Q: The target is a cupredoxin domain-containing protein from an Actinomycetes bacterium: MRLLGYVACCLALGVASSACSASSGKTAGNIVAMTTARRYEPATVTIKKGGTVTFSNDSEEPHSVTAYEGRIPADTRYFSTGDFSTEEQARDNVAETLVQNGDTFEITLTKPGVYEYFCIPHESQGMKGEIVVES

The starting antibody Fv, numbered sequentially along each chain, heavy (HC) and light (LC): VH: EVQLVESGGGLVQPGGSLRLSCEASEILSEYTPMNWVRQAPGKGLEWVSIIATPKSIYYADSVKGRFTISRDNSKNTMYLQMNSLRAEDTAVYYCARSHSYNYIDFWGQGTLVTVSS VL: QSVLTQPPSVSAAPGQKVTISCSGSSSSVEGAAISWYQQLPGTAPKLLIYDNNKRPSGIPDRFSGSKSGTSATLGITGLQTGDEADYYCGTTDLSLIQTVFGGGTKLTVL

Structure prediction before any mutation:
């Protein structure tokens, strides 16, 4: 059982439970939640070269993970949910980019730099994030 | 404040064609989603089509293959080309701007299309 | 007609409270953001509530929205005769990239 980053906060006197907010649990820095608040949490994740980031849709709404084509390191493979080769293709096929409730998307990145990405349906509401790959 | 003004409605026979226009009072980017929504007399609202990008275009099943949405950004104008019109296409047609794919934030006042022999 | 179901009509006296329901499914309500539109007689619709419970600028706080499970609710308090209108819920089905509206509810203020 892998409940990384879960924090239980209980008072000794009244309640024998982990009923404190479950939202305080931190998983390893390689997990990004796509939330009901239309956010990536954390919005910035830092990994070593060759690390893998797992995006998990924790919300009832579908979300995408779509790279900004001009805002990833040069000579790297473009990434999107739905496995499109360009930002234009992803935006033109939004239905095929959607990660449903409870589903995940993984990306492994080797080249150092900053990889900016967004959720197509929720971009205008500020649903954006970044992955920092250490040199 | 955005104002949307539809034009091009009128009386047309079944099987005919009509082109609606929607002119916006402010410049709309090619990433500003624009919709057509219609309302038959005495009935509710029915979404017809969206153009969200030049290539991200979707239609209601009831109009697929007959209607074509387009946009001319140099004229700040959206169009709906309606072909093979039927009596059930009779409605007030609203031009509508949406905030992404989520909700409609501005509506025009509508233009009436009547399909009758 | 619609994947979103509203009562065809509701009525209440001036000063009273009324609620209007919008029922659907996990994809049309639970997993979606619900908007509400007011259509006064002879006019175009106007945005009243977005993202389930948010009011655009200029909408008084006596209008409210909520969502629970597969049902969304528009609440109107302090009813005025000028609130007499048709009210529509709406959402975007992101699996199909189609916007859907409820059938509409006629509010009569008696």
């Amino acid at each position: 059982m892998r409940l990384l980053g879960y924090v239980a906060c209980c008072l000794a006197l009244g309640v024998a439970s982990s009923a404190c907010s479950a939202s305080s649990g931190k998983t390893a820095g390689n997990i990004v939640a796509m939330t009901t608040a239309r956010r990536y949490e954390p919005a910035t994740v830092t990994i070593k070269k060759g690390g893998t980031v797992t995006f998990s849709n924790d919300s009832e709404e579908p979300h995408s993970v779509t790279a900004y084509e001009g805002r990833i390191p040069a000579d790297t493979r473009y990434f999107s949910t739905g496995d499109f080769s360009t930002e234009e293709q992803a935006r033109d096929n939004v239905a095929e980019t959607l990660v449903q409730n409870g589903d995940t998307f993984e990306i492994t990145l080797t080249k150092p730099g900053v990889y900016e990405y967004f959720c197509i349906p929720h971009e205008s509401q500020g649903m954006k994030g970044e992955i920092v790959v250490e040199s | 404040e955005v104002q949307l003004v539809e034009s091009g409605g009128g009386l047309v026979q079944p099987g005919g064609s009509l082109r609606l226009s929607c002119e916006a009072s402010e410049i709309l980017s090619e990433y500003t989603p624009m919709n057509w929504v219609r309302q038959a007399p005495g009935k509710g609202l029915e979404w017809v089509s969206i153009i969200a990008t030049p290539k991200s275009i979707y239609y209601a099943d009831s109009v697929k293959g007959r209607f074509t949405i387009s946009r001319d950004n140099s004229k700040n104008t959206m169009y709906l080309q309606m072909n093979s019109l039927r009596a059930e296409d009779t409605a007030v047609y609203y031009c509508a701007r949406s905030h992404s794919y989520n909700y409609i934030d501005f509506w025009g006042q509508g233009t009436l299309v009547t399909v009758s022999s | 007609q619609s994947v979103l179901t509203q009562p065809p009509s509701v009525s209440a006296a001036p000063g009273q409270k009324v609620t209007i329901s919008c029922s659907g499914s996990s994809s049309s309500v639970e997993g979606a953001a619900i908007s509400w539109y007011q259509q006064l007689p002879g006019t175009a619709p106007k945005l009243l509530i977005y993202d389930n419970n948010k009011r655009p600028s200029g909408i008084p706080d006596r209008f409210s929205g909520s969502k629970s499970g597969t049902s969304a609710t528009l609440g109107i308090t302090g009813l005025q005769t000028g609130d007499e209108a048709d009210y529509y819920c709406g959402t975007t089905d992101l699996s199909l990239i189609q916007t859907v509206f409820g059938g509409g509810t006629k509010l009569t203020v008696l």

A: All structures and outcomes here are model predictions, untested by experiment.

Q: Tell me whether the design with HC K55R, HC H99Y and LC E30R gains or loses predicted affinity.

A: It gains, becoming the baseline. HC Lys55 formed a salt bridge with target Glu88; arginine's broader charged group also reaches Asp92. HC Tyr99 hydrogen-bonds to target Ser124, as histidine did, now through that residue's backbone, and adds contact with Gln125. LC Arg30 meets target Glu60, which glutamate only grazed, plausibly relieving repulsion. LC Leu94 loses target Pro62. No single edit can claim the gain.

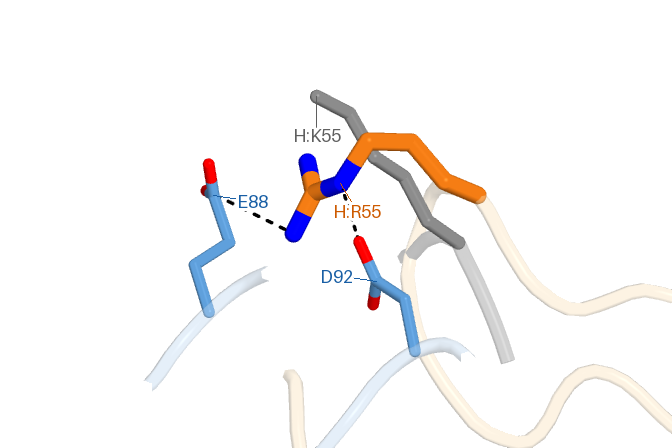
HC K55R beside target Glu88 and Asp92, with the old side chain gray, the new orange and target residues blue. In every panel, a dashed line is a polar contact in that particular model; the text goes by what most predictions agree on, which may be fewer bonds.

Q: Are HC T53K, LC G31V and LC L94V predicted to strengthen or weaken binding?

A: To weaken it greatly, so the baseline stays. HC Thr53 hydrogen-bonded to target Asp92, LC Leu94 rested against Pro121, and LC Gly31 skirted Glu60, Glu61 and Pro62. Lysine or the valine replacing glycine might crowd the interface, but the design cannot be placed reliably, leaving its contacts unknown.

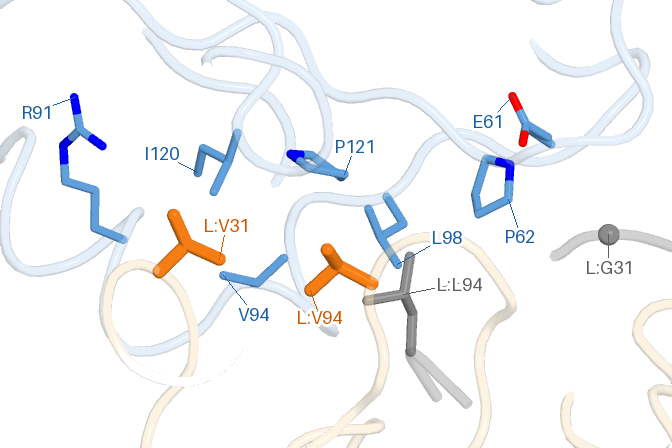
LC L94V and G31V near target Glu61, Pro62 and Pro121.

Q: If the binder carried HC S56A and N102V, would modelled binding get stronger?

A: Yes, and both edits are kept. HC Ala56 lies against target Asp92, as serine did. HC Val102 trades asparagine's hydrogen bond to target Gln125 for contact with Arg38, whose long stem may suit a nonpolar neighbor. HC Tyr101 also gains target Pro121, and LC Leu94 recovers Pro62.

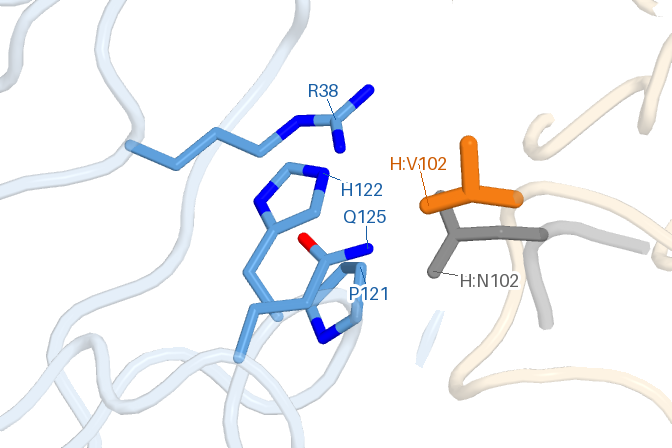
HC N102V among target Arg38, Pro121, His122 and Gln125.

Q: Does predicted affinity rise or fall with HC S98T, LC A33S and LC T92F?

A: It rises sharply, making this the baseline. The contacts don't explain why: HC 98 and LC 92 make no lasting target contact before or after, and LC Ser33, like alanine, only brushes target Arg38 and Glu61. Better support for the binding loops is one possibility.

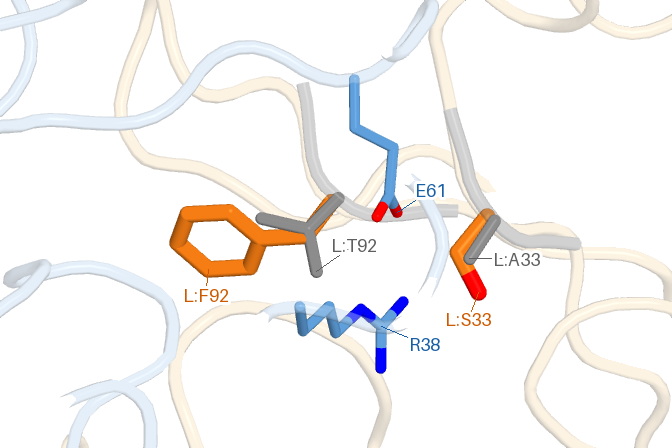
LC A33S and T92F, with target Arg38 and Glu61.

Q: Should HC Y99L, HC V102N and LC R30A strengthen or weaken binding?

A: They are predicted to weaken it and are dropped. HC Leu99 still touches target Ser124 but loses tyrosine's hydrogen bond and Gln125 contact. HC Asn102 and LC Ala30 largely give up target Arg38 and Glu60, respectively. A new hydrogen bond from LC Ser33 to Arg38 apparently cannot compensate.

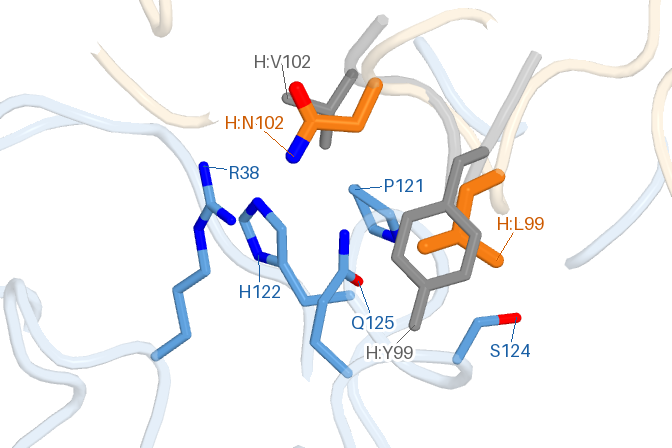
HC Y99L and V102N near target Arg38, Ser124 and Gln125.

Q: With HC Y99W and LC A32G, would binding get stronger?

A: No, predicted binding stays about the same, and the baseline stands. HC Trp99 keeps contact with target Ser124 but loses the hydrogen bond and Gln125, suggesting a large ring may matter more than that bond. LC 32 only skims target Glu61 either way.

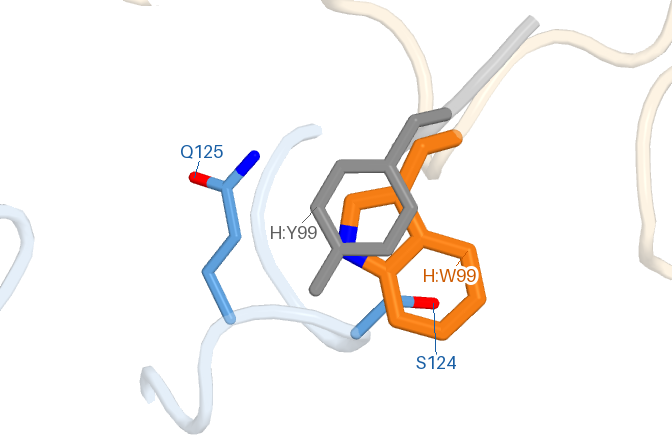
HC Y99W beside target Ser124 and Gln125.

Q: Tell me whether HC Y101L with LC A32V gains or loses affinity.

A: It loses predicted affinity, so neither is kept. HC Tyr101 spanned target Val94, Ile120 and Pro121. Leucine misses Ile120, though its backbone hydrogen-bonds to Pro121's. The ring probably covers this hydrophobic patch better, but LC Val32, still marginal to target Glu61, could share the blame.

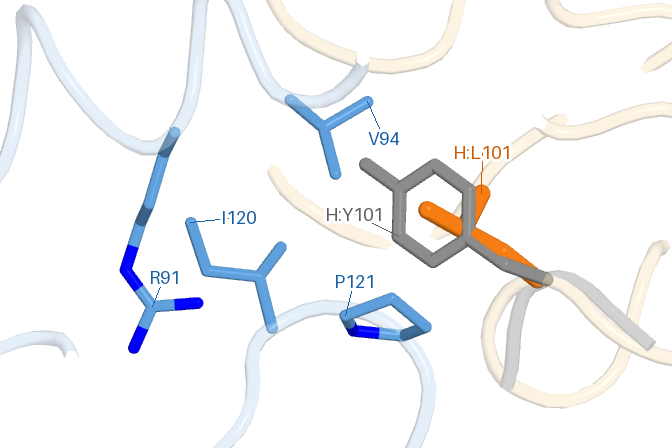
HC Y101L against target Val94, Ile120 and Pro121.

Q: Are HC T53I and LC I97P expected to strengthen or weaken binding?

A: To weaken it severely; both are discarded. HC Ile53 touches target Arg91 but lacks the hydroxyl that bonded to Asp92. LC Pro97 gives up isoleucine's hydrophobic contact with target Val94 and Ala95, and may distort its loop. Either loss could be costly.

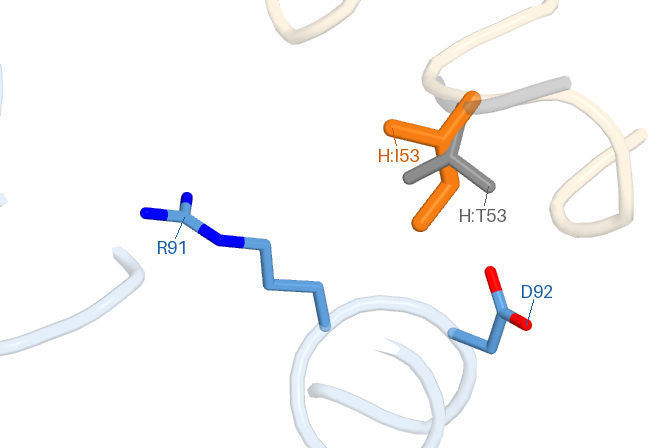
HC T53I near target Arg91 and Asp92.

Q: If the binder carried HC A52V and I57T, would it bind more tightly?

A: Yes, in the predictions, and this becomes the baseline. Neither position engages the target before or after. However, HC Thr53 gains contact with target Arg91, and HC Ser100 a hydrogen bond to Gln125, so the edits may subtly reposition the loops.

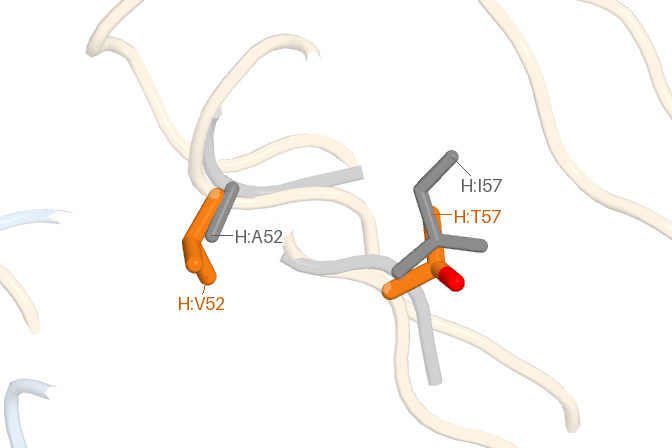
HC A52V and I57T, with no target residue close enough to draw.

Q: Does a design with HC Y31G and LC D51S gain or lose affinity?

A: Predicted affinity falls steeply, leaving the baseline in place. Glycine removes the HC Tyr31 ring that lay against target Arg91, and HC Thr53 loses that arginine too. Short, neutral LC Ser51 cannot reproduce aspartate's salt bridge with target Arg38. Two arginines lose partners at once, so their separate importance is unclear.

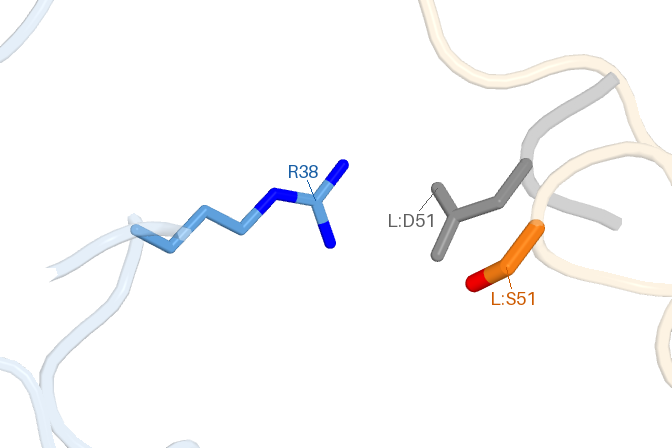
LC D51S beside target Arg38.

Q: Are HC Y99H and V102N predicted to strengthen or weaken binding?

A: To weaken it, so these reversions are dropped. HC Tyr99 leaned on target Gln125 and HC Val102 on Arg38; histidine and asparagine hardly reach them. HC Ser100, between the edits, loses its hydrogen bond to target Pro121's backbone, suggesting its neighbors help position it.

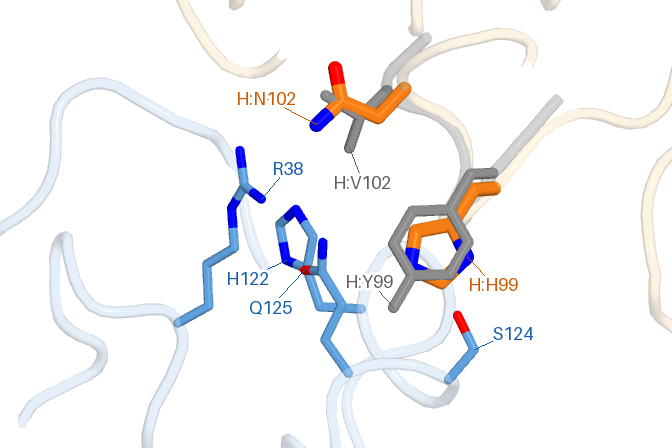
HC Y99H and V102N near target Arg38, Ser124 and Gln125.

Q: Would HC Y99V and V102L make modelled binding stronger?

A: No, it weakens instead, and the baseline holds. HC Leu102 keeps target Arg38 and adds His122 and Gln125, but small HC Val99 nearly loses Gln125. HC Ser100 also loses its hydrogen bonds to target Pro121 and Gln125, which may outweigh leucine's extra reach.

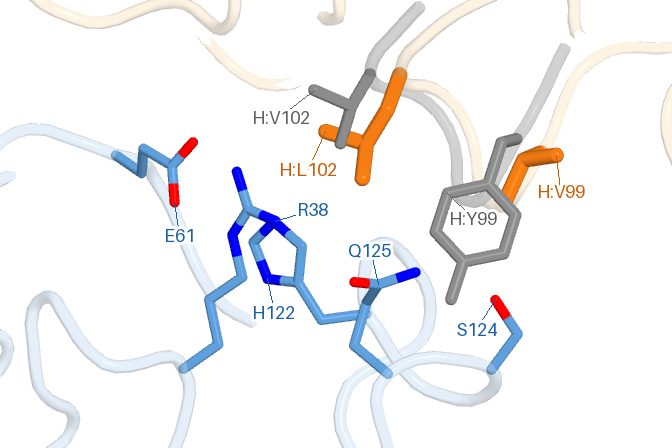
HC V102L and Y99V near target Arg38, His122, Ser124 and Gln125.

Q: Tell me whether HC A56F with Y101R gains or loses predicted affinity.

A: It loses heavily and is set aside. HC Ala56 sat against target Asp92, perhaps leaving little room for phenylalanine. Arginine brings charge where HC Tyr101 covered nonpolar target Ile120 and Pro121. These are guesses, since no dependable binding arrangement emerges.

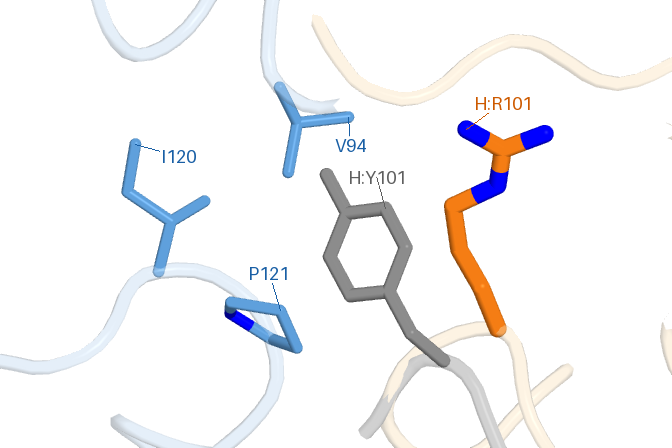
HC Y101R overlaid on the earlier design's pose, near target Val94, Ile120 and Pro121.

Q: Are HC S100W, LC L94I and LC S95M expected to strengthen or weaken binding?

A: To weaken it greatly; none is kept. HC Ser100 hydrogen-bonded to target Ser124, Gln125 and Pro121's backbone; tryptophan retains only Ser124. LC Ile94 keeps target Pro121 but swaps Pro62 for Leu98, while LC Met95 stays peripheral. HC Thr53 and Val102 lose their target arginines, suggesting that added bulk shifts the interface.

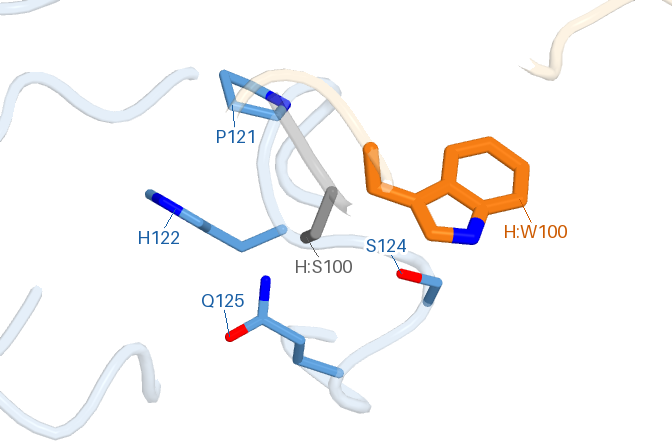
HC S100W among target Pro121, His122, Ser124 and Gln125.

Q: Which design is best overall?

A: The baseline carrying HC A52V, K55R, S56A, I57T, S98T, H99Y and N102V with LC E30R, A33S and T92F. It is predicted to bind far better than the start, with a confidently modelled interface: VH: EVQLVESGGGLVQPGGSLRLSCEASEILSEYTPMNWVRQAPGKGLEWVSIIVTPRATYYADSVKGRFTISRDNSKNTMYLQMNSLRAEDTAVYYCARTYSYVYIDFWGQGTLVTVSS VL: QSVLTQPPSVSAAPGQKVTISCSGSSSSVRGASISWYQQLPGTAPKLLIYDNNKRPSGIPDRFSGSKSGTSATLGITGLQTGDEADYYCGTFDLSLIQTVFGGGTKLTVL

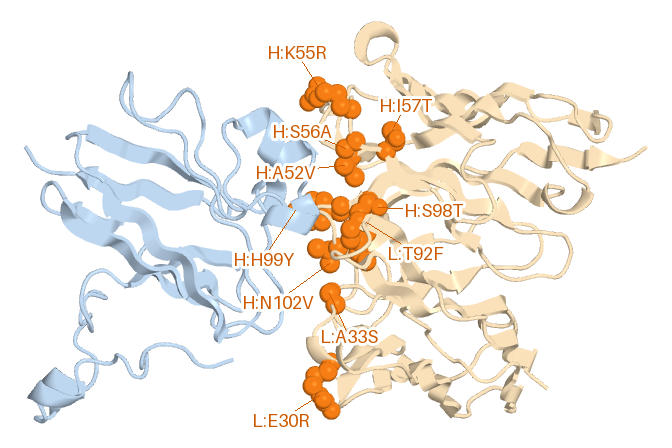
The final complex, target pale blue and binder pale orange, with changed side chains as orange spheres.

Q: What does this target want from a binder?

A: Edits came in groups, so individual preferences are inferred. The predictions favor complementary charges: HC Arg55 for target Glu88 and Asp92, and LC Asp51 for target Arg38. They favor small hydroxyl side chains at HC 53 and 100, bonding to target Asp92 and the Pro121 to Gln125 stretch.

Large aromatics suit HC 31 against target Arg91, HC 99 by Ser124 and Gln125, and HC 101 over Ile120 and Pro121. Aliphatic contacts complete the interface: HC Val102 with target Arg38, LC Leu94 with Pro62 and Pro121, and LC Ile97 with Val94 and Ala95. Positions making no contact also deserve attention.

The predictions argue against bulk at HC 53, 56 or 100, smaller side chains at HC 31 or 99, charge at HC 101, proline at LC 97, and removing the acid at LC 51.